# Reading an antibody interface: an XRE family regulator

The target is an XRE family transcriptional regulator from Brevundimonas, possibly just one domain of it: MCEISRMTQTEICEKSTLAKALKDRVGISTSYAHEIAHGQRTPSLRLAVKIEQVLGIAPARWVSPANDTSPASEAA

The starting binder is an antibody Fv: VH: EVQLQQSGAELVKPGASVKLSCTASGFSSTYQNMHWVKQRPEQGLEWIGRIDIGSGNTKYDPKFQGKATITADTSSNTAYLQLSSLTSEDTAVYYCARGLAFEYWGQGTTLTVSS VL: DIVLTQSQKFMSTSVGDRVSVTCKASQNVNNALAWYQQKPGQSPKALIYSASDRFSGVPDRFTGSGSGTDFTLTISNVQSEDLAEYFCQQEYSSSITFGGGTKLEIK

Folding the sequences together gives this model.
């Protein structure tokens, strides 16, 4: 019971701090940072390289079967 | 539970090298960077560098280039700080910290460099 | 390097008071500024990230404010357990730096 809650709080904290770091240090918009941090969007290769340079997160961290959906979800 | 456990105190002679460790448990896989921070009495906190435990990628403060080597063992979720050519200036408490805003800190390891 | 200056090295206050710890950056760090509490003999504890966001479990009497170069940690309704040293930290530049600290004494 408490263990599940702590794991959930840890996940929320890490996503929140990641979203703020993307906005504050990498310089992307608040909504884009939130979407990336919560797995709703995958950064472009160029952005993933910048994220690694600034935050130390390897670009491979963003690549997964769920995140490799259609490019049409990125632009209108 | 989220924990960072550091290795025990070290007493070493000038000119030697030392390797400190920090083992993480209870963390997610999203952010795997471990940071090392030096604290001397009256000198405050100094960032040494970081390592992505999963990829092995490192970054150092220029002041610690050549002094510090940060490595990791992904299977044990452990980061290491090796300090070479020790002098009295290396006497300090060394912390590991994790999280993009350093939300988790180890208990610290006291290193004493003495003749 | 971005220098963080905490001009007050020592502050004294009483239980129930409101105190403000300041941190000035030598150049713009946007909101990439954090605050830590270090009690005697203990490791630092994270209080605030992104200038004003409280970590889970941190009492709401701790408030971070400011952006750019001027930042403040405000402790309202000070409690005896708030006896500690307080540090600011920036992560905007490629090299992370910390302020020199402010020691808070509770009368």
């Amino acid at each position: 019971m408490c263990e599940i809650s702590r794991m959930t709080q840890t996940e929320i904290c890490e996503k929140s701090t990641l979203a703020k770091a993307l906005k504050d240090r990498v310089g992307i918009s608040t909504s884009y940072a939130h979407e990336i941090a919560h797995g709703q969007r995958t950064p472009s290769l160029r952005l993933a390289v910048k994220i690694e340079q600034v935050l130390g997160i390897a670009p491979a961290r963003w690549v997964s079967p769920a995140n490799d959906t259609s490019p049409a979800s990125e632009a209108a | 539970e989220v924990q960072l456990q550091q290795s025990g105190a070290e007493l070493v002679k000038p000119g030697a090298s030392v390797k400190l460790s920090c083992t993480a448990s209870g963390f997610s896989s999203t952010y795997q960077n471990m940071h090392w921070v030096k604290q001397r009495p009256e000198q405050g906190l100094e960032w040494i560098g970081r390592i992505d435990i999963g990829s092995g990628n490192t970054k150092y403060d220029p002041k610690f280039q050549g002094k510090a080597t940060i490595t990791a063992d992904t299977s044990s979720n452990t980061a290491y700080l090796q300090l070479s050519s020790l002098t009295s200036e290396d006497t300090a408490v060394y912390y590991c910290a994790r999280g993009l805003a350093f939300e988790y800190w180890g208990q610290g390891t006291t290193l004493t460099v003495s003749s | 390097d971005i220098v963080l200056t905490q001009s007050q090295k020592f502050m004294s206050t009483s239980v129930g008071d409101r105190v403000s710890v300041t941190c000035k950056a030598s150049q713009n760090v946007n909101n990439a500024l954090a605050w830590y509490q270090q009690k005697p003999g203990q490791s630092p504890k994270a209080l605030i990230y992104s200038a004003s966001d409280r970590f889970s479990g941190v009492p709401d009497r701790f408030t971070g404010s400011g952006s750019g170069t001027d930042f403040t940690l405000t402790i309202s309704n000070v409690q005896s357990e708030d006896l500690a040293e307080y540090f600011c930290q920036q992560e905007y530049s490629s090299s992370i730096t910390f302020g020199g600290g402010t020691k808070l004494e509770i009368k």

The site spans helical target residues from Gln9 to Arg25 and Glu52 to Leu55, along with the Gly56–Ala58 loop and Arg61. Binder residues carry H: or L: for the heavy or light chain, and target residues have no prefix. Numbering runs sequentially along each chain. All structures and binding outcomes here are computed, not measured.

Each candidate is built on the working design, the best so far, and compared with it.

## 1. H:Q32G/H:L100V

H:Gln32 rests against Arg61, and H:Leu100 against Thr17, Leu18, Ala21 and Leu55. For predicted binding, is this pair one to keep or toss?

Toss; it worsens greatly. The candidate has no reliable pose. Both side chains shrink and glycine may loosen the loop, but neither replacement can be blamed alone.

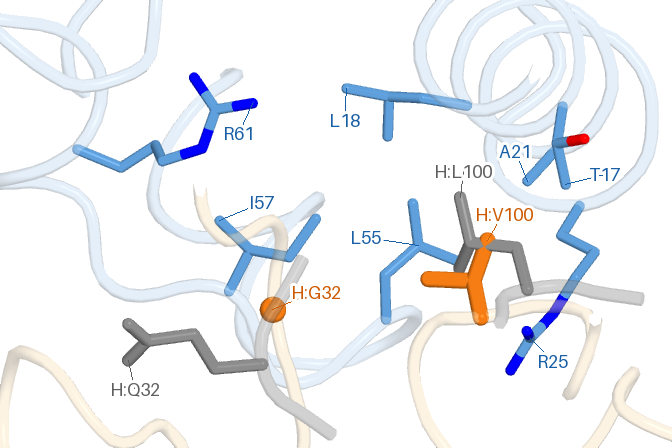
H:Q32G/H:L100V near Leu18, Leu55 and Arg61, with old side chains gray, new ones orange and target residues blue. Here and below, any dashes link polar atoms that lie close in one sampled model; some don't hold up in repeat predictions, and the text doesn't count them.

## 2. H:Y31R/H:E103S

H:Tyr31 packs against Ile57, while H:Glu103 hydrogen-bonds to Thr17. Do these replacements compromise predicted binding?

Yes, they do, and the pose becomes uncertain. Arginine may be a poor substitute for a ring beside nonpolar Ile57, or serine too short to reach Thr17.

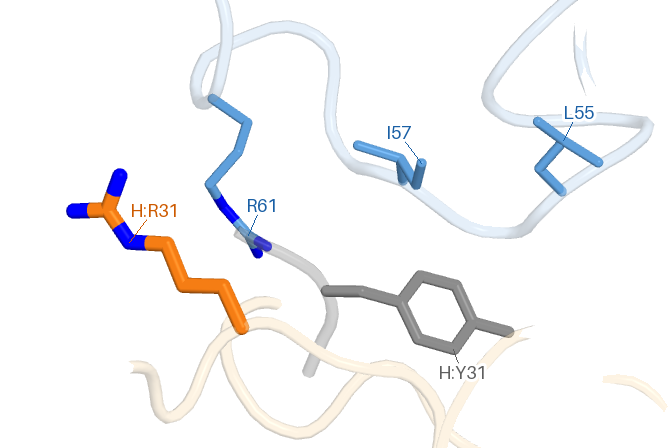
H:Y31R laid onto the earlier pose, near Leu55, Ile57 and Arg61.

## 3. H:D52H

H:Asp52 forms a salt bridge with Arg61. What is histidine's predicted effect on binding?

Negative, and strongly so. No dependable pose emerges. Histidine removes the negative charge and adds a ring that may not fit here.

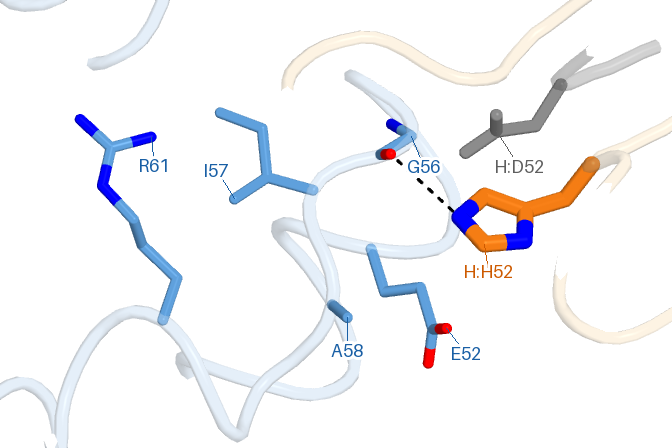
H:D52H beside Gly56, Ala58 and Arg61.

## 4. H:N33V/H:D52N

H:Asn33 lies against Gly56 and hydrogen-bonds to its backbone; H:Asp52 pairs with Arg61. Keep or toss?

Keep; predicted binding improves greatly, and this becomes the working design. H:Val33 packs against Gly56, while H:Asn52 takes over the backbone hydrogen bond. H:Arg50 is no longer close to the like-charged Arg25, though the H:Gln32–Arg61 contact and H:Asn57–Glu52 hydrogen bond disappear.

Glycine leaves its backbone accessible, which plausibly suits a compact nonpolar neighbor plus an amide donor. The replacements share the credit, but the salt bridge looks dispensable, so histidine's problem may have been shape.

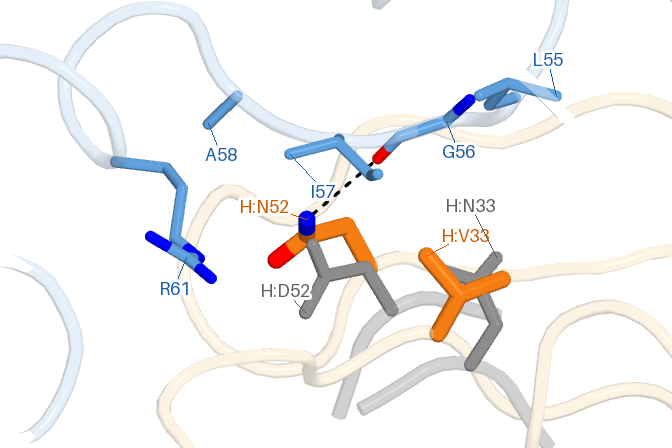
H:N33V/H:D52N near Gly56, Ile57 and Arg61.

## 5. H:L100W/L:N31V

H:Leu100 sits among Thr17, Leu18, Ala21 and Leu55; L:Asn31 only grazes Lys23 and Asp24. Does this pair set the working design back?

Yes, predicted binding falls sharply, with no trustworthy pose. Tryptophan could overfill this largely nonpolar patch, although the light-chain replacement may contribute.

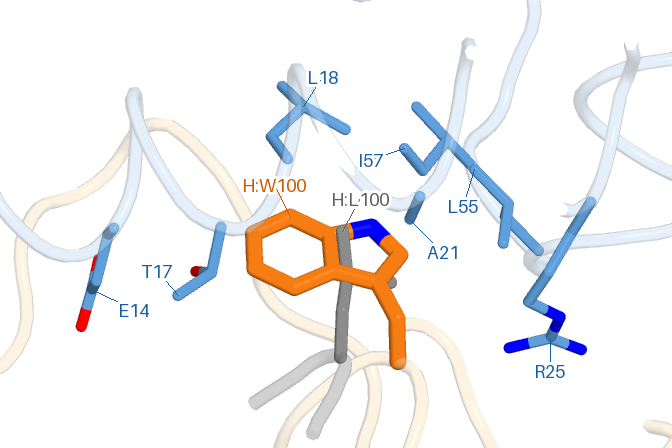
H:L100W among Thr17, Leu18, Ala21 and Leu55.

## 6. H:S55L

H:Ser55 makes only glancing contact with Glu52 and Ala58. What is leucine's expected effect on binding?

Strongly negative. The complex cannot be placed with confidence. The sparse contacts do not explain this, though leucine might crowd the target or disturb its own loop.

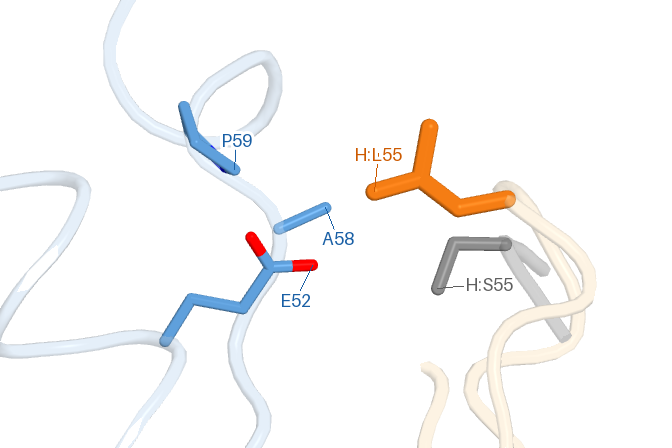
H:S55L near Glu52, Ala58 and Pro59.

## 7. L:F55Q

L:Phe55 leans on Thr17. Binding-wise, keep or toss?

Either; predicted binding is about the same, so the working design stands. Glutamine finds no steady partner. The L:Ser56–Gln9 hydrogen bond is lost, while H:Tyr31 gains one to the Leu55 backbone. The ring's packing seems expendable.

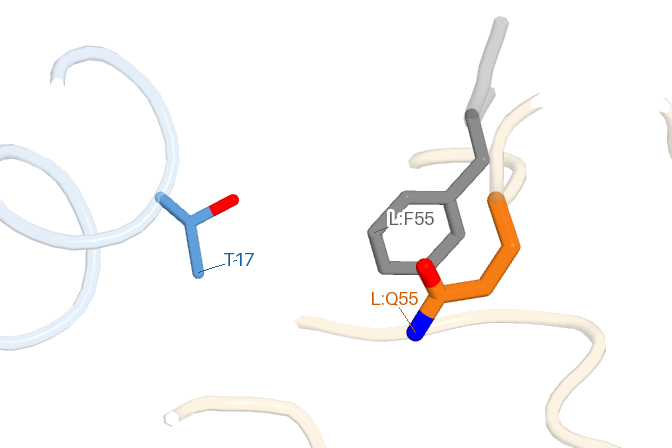
L:F55Q beside Thr17.

## 8. L:D53E

L:Asp53 makes a salt bridge with Lys20. Does a longer acid compromise predicted binding?

No, it roughly matches the working design, which keeps aspartate. Glutamate preserves the bridge and adds packing against Lys20. The flexible lysine can probably accommodate either length.

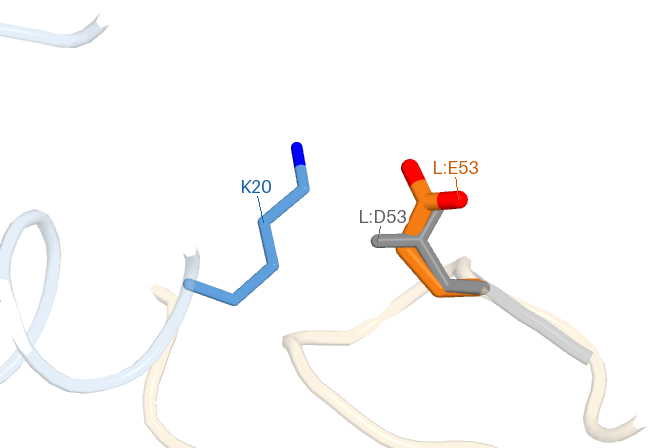
L:D53E beside Lys20.

## 9. L:A32E

L:Ala32 is tucked against Arg25. What is the predicted effect of glutamate?

Negative, by a wide margin, and the pose is unresolved. An acid beside arginine sounds attractive, but there may be room only for a small side chain, and nearby Asp24 could repel it.

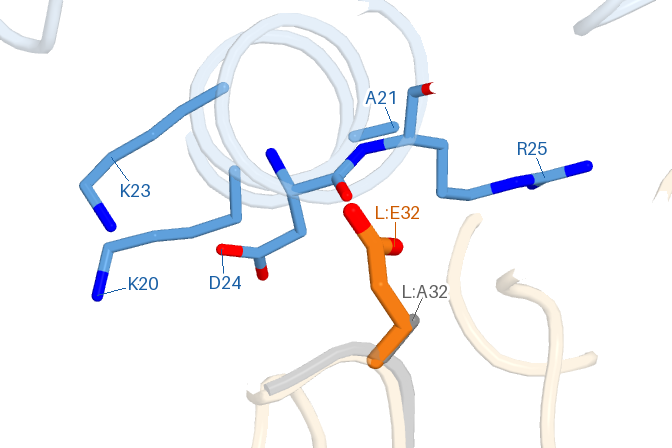
L:A32E laid onto the earlier pose, near Lys20, Asp24 and Arg25.

## 10. H:S28A

H:Ser28 just brushes Glu11. Is alanine worth keeping?

It hardly matters; predicted binding is essentially unchanged, and serine stays. Alanine skims Thr10, Glu11 and Glu14, and the L:Ser56–Gln9 hydrogen bond drops out. This hydroxyl apparently contributes little.

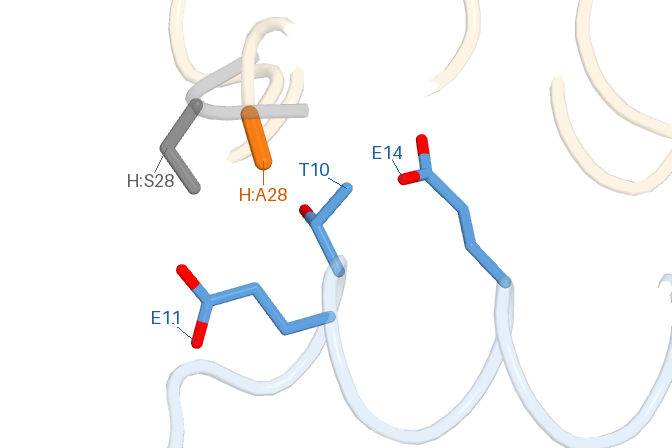
H:S28A near Thr10, Glu11 and Glu14.

## 11. H:R50T

H:Arg50 hydrogen-bonds to the backbone of Glu52 and Gln53 and packs against Gly56. Does threonine compromise predicted binding?

Yes, severely, leaving no credible pose. Arginine's long side chain can donate hydrogen bonds to the carbonyls exposed at this helix end, which threonine probably cannot reach.

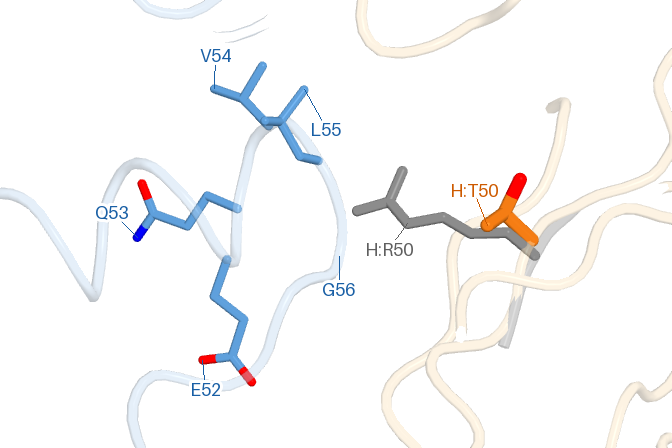
H:R50T laid onto the earlier pose, near Glu52, Gln53 and Gly56.

## 12. L:E91Q

L:Glu91 engages Arg25 through packing, a backbone hydrogen bond and a salt bridge. What does glutamine do to predicted binding?

The effect is positive, and this becomes the working design. Glutamine trades the salt bridge for a hydrogen bond and retains the other contacts. H:Arg50 adds a hydrogen bond to the Val54 backbone, though it again approaches Arg25. A neutral amide may cost less to remove from water than an acid does.

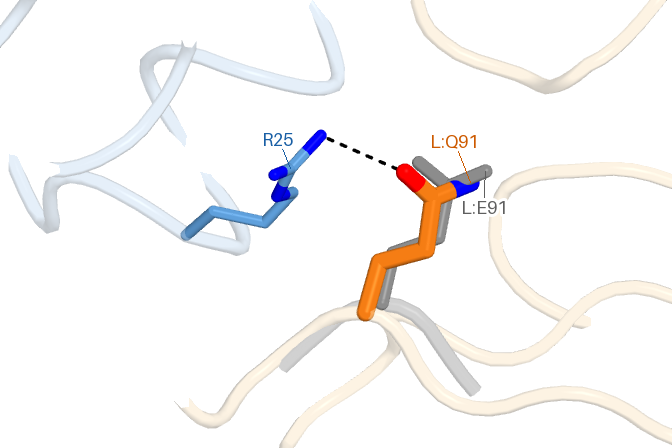
L:E91Q beside Arg25.

## 13. L:Y49F/L:D53F

L:Tyr49, in the framework, packs against Thr17 and Lys20; L:Asp53 pairs with Lys20. Keep or toss?

Toss; predicted binding worsens. L:Phe49 preserves the packing, while L:Phe53 touches Lys20 without a salt bridge. H:Arg50 loses its bond to Val54. The missing charge pair is a plausible cause, but tyrosine's hydroxyl is gone too.

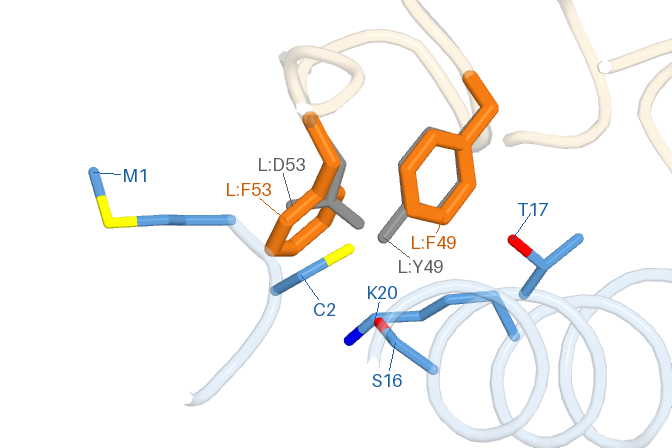
L:Y49F/L:D53F near Ser16, Thr17 and Lys20.

## 14. H:L100V

H:Leu100 now contacts Thr17, Leu18, Ala21 and Ile57, and its backbone hydrogen-bonds to Arg25. Does valine compromise predicted binding?

No, it is an improvement and joins the working design. Valine packs against Ala21, Leu55 and Ile57 and retains the backbone bond. H:Ala101 and H:Glu103 engage Thr17 and H:Arg50 meets Leu55, while L:Asn30 loses its hydrogen bond to Asp24.

The smaller side chain may let the loop settle closer. This casts suspicion on H:Q32G in candidate 1, although the surrounding residues have since changed.

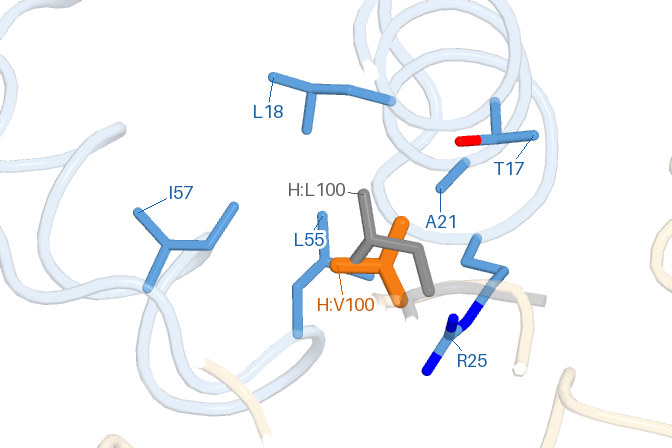
H:L100V among Ala21, Arg25, Leu55 and Ile57.

## 15. H:S28T

H:Ser28 now hydrogen-bonds to Glu11. What is threonine's predicted effect on binding?

Neutral, so serine remains. Threonine only grazes Glu11; L:Asn30 regains its bond to Asp24, and H:Val100 loses contact with Ala21. As with alanine, the position appears forgiving.

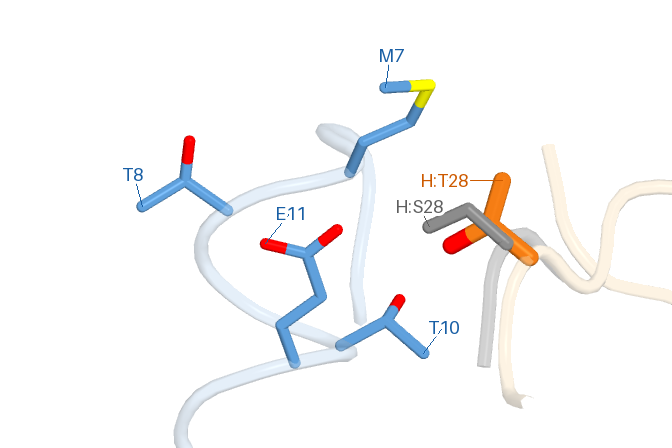
H:S28T near Thr10 and Glu11.

## 16. L:Y49E

L:Tyr49 lies across Ser16, Thr17 and Lys20. Keep or toss glutamate?

Toss; predicted binding declines. Glutamate gains a hydrogen bond to Thr17 and a salt bridge with Lys20, but leaves Ser16. The H:Ala101–Thr17 and H:Arg50–Val54 contacts also go. A broad ring probably covers this helix face better, and Lys20 already has an acidic partner.

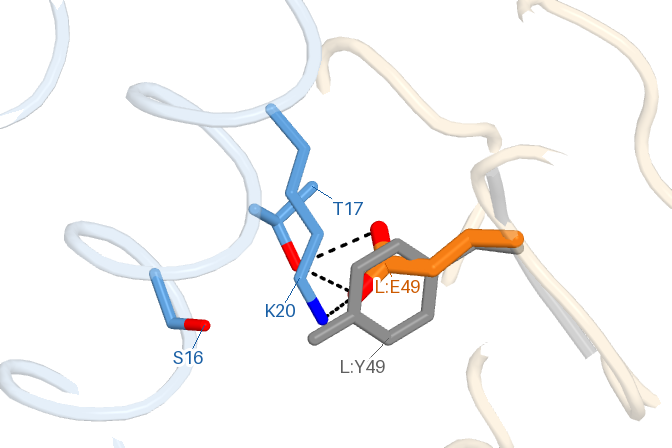
L:Y49E beside Ser16, Thr17 and Lys20.

## 17. H:F27K

H:Phe27 is at the fringe of Thr10 and Glu14. Does lysine compromise predicted binding?

No, it about matches the working design, which is retained. Lysine brushes Thr10 without forming a salt bridge to Glu14, and H:Val100 loses its Ala21 contact. The position seems too peripheral to matter much.

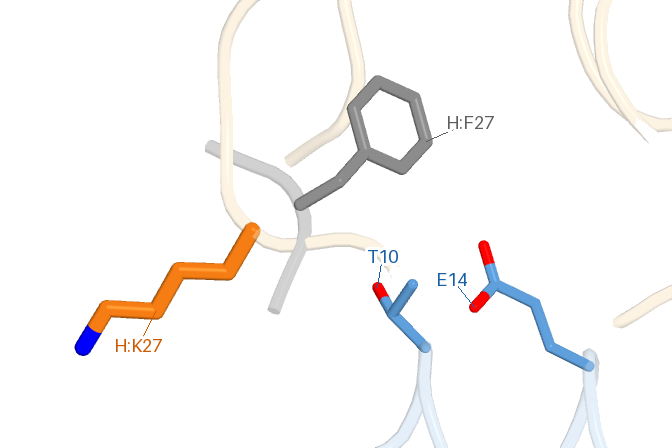
H:F27K near Thr10 and Glu14.

## What this target wants

The best design overall is candidate 14, which carries H:N33V/H:D52N/H:L100V/L:E91Q. Its interface is modeled with confidence, and it is predicted to bind far better than the start.

Its sequence is: VH: EVQLQQSGAELVKPGASVKLSCTASGFSSTYQVMHWVKQRPEQGLEWIGRINIGSGNTKYDPKFQGKATITADTSSNTAYLQLSSLTSEDTAVYYCARGVAFEYWGQGTTLTVSS VL: DIVLTQSQKFMSTSVGDRVSVTCKASQNVNNALAWYQQKPGQSPKALIYSASDRFSGVPDRFTGSGSGTDFTLTISNVQSEDLAEYFCQQQYSSSITFGGGTKLEIK

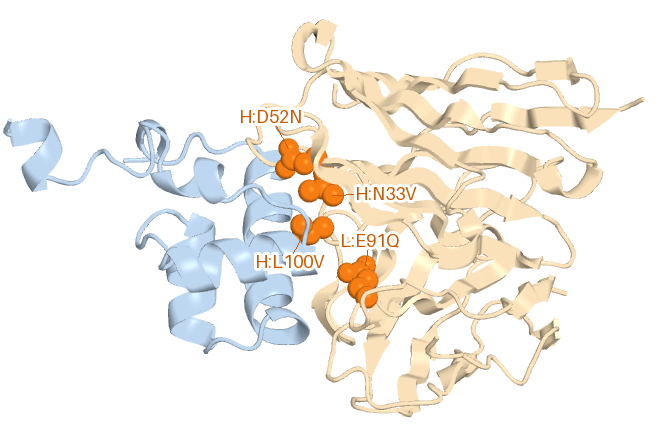
The final complex, with the target pale blue, the binder pale orange and side chains that differ from the start as orange spheres.

Around the target's helix end and Gly56, the predictions favor backbone recognition: the long donor H:Arg50, with compact H:Val33 and the amide H:Asn52 as a pair. They favor a modest nonpolar side chain, H:Val100, against Ala21, Leu55 and Ile57. At Arg25 they prefer small L:Ala32 and neutral L:Gln91.

Along the Ser16–Lys20 face, they support an aromatic ring at L:49 and probably an acid of either length at L:53. H:Tyr31 and H:Glu103 also seem worth retaining, though they are only tested together. H:27, H:28 and L:55 tolerate the replacements tried.

The predictions argue against extra bulk at H:52, H:55 and probably H:100, against shortening H:Arg50, and against adding an acid merely because a positive target residue is nearby.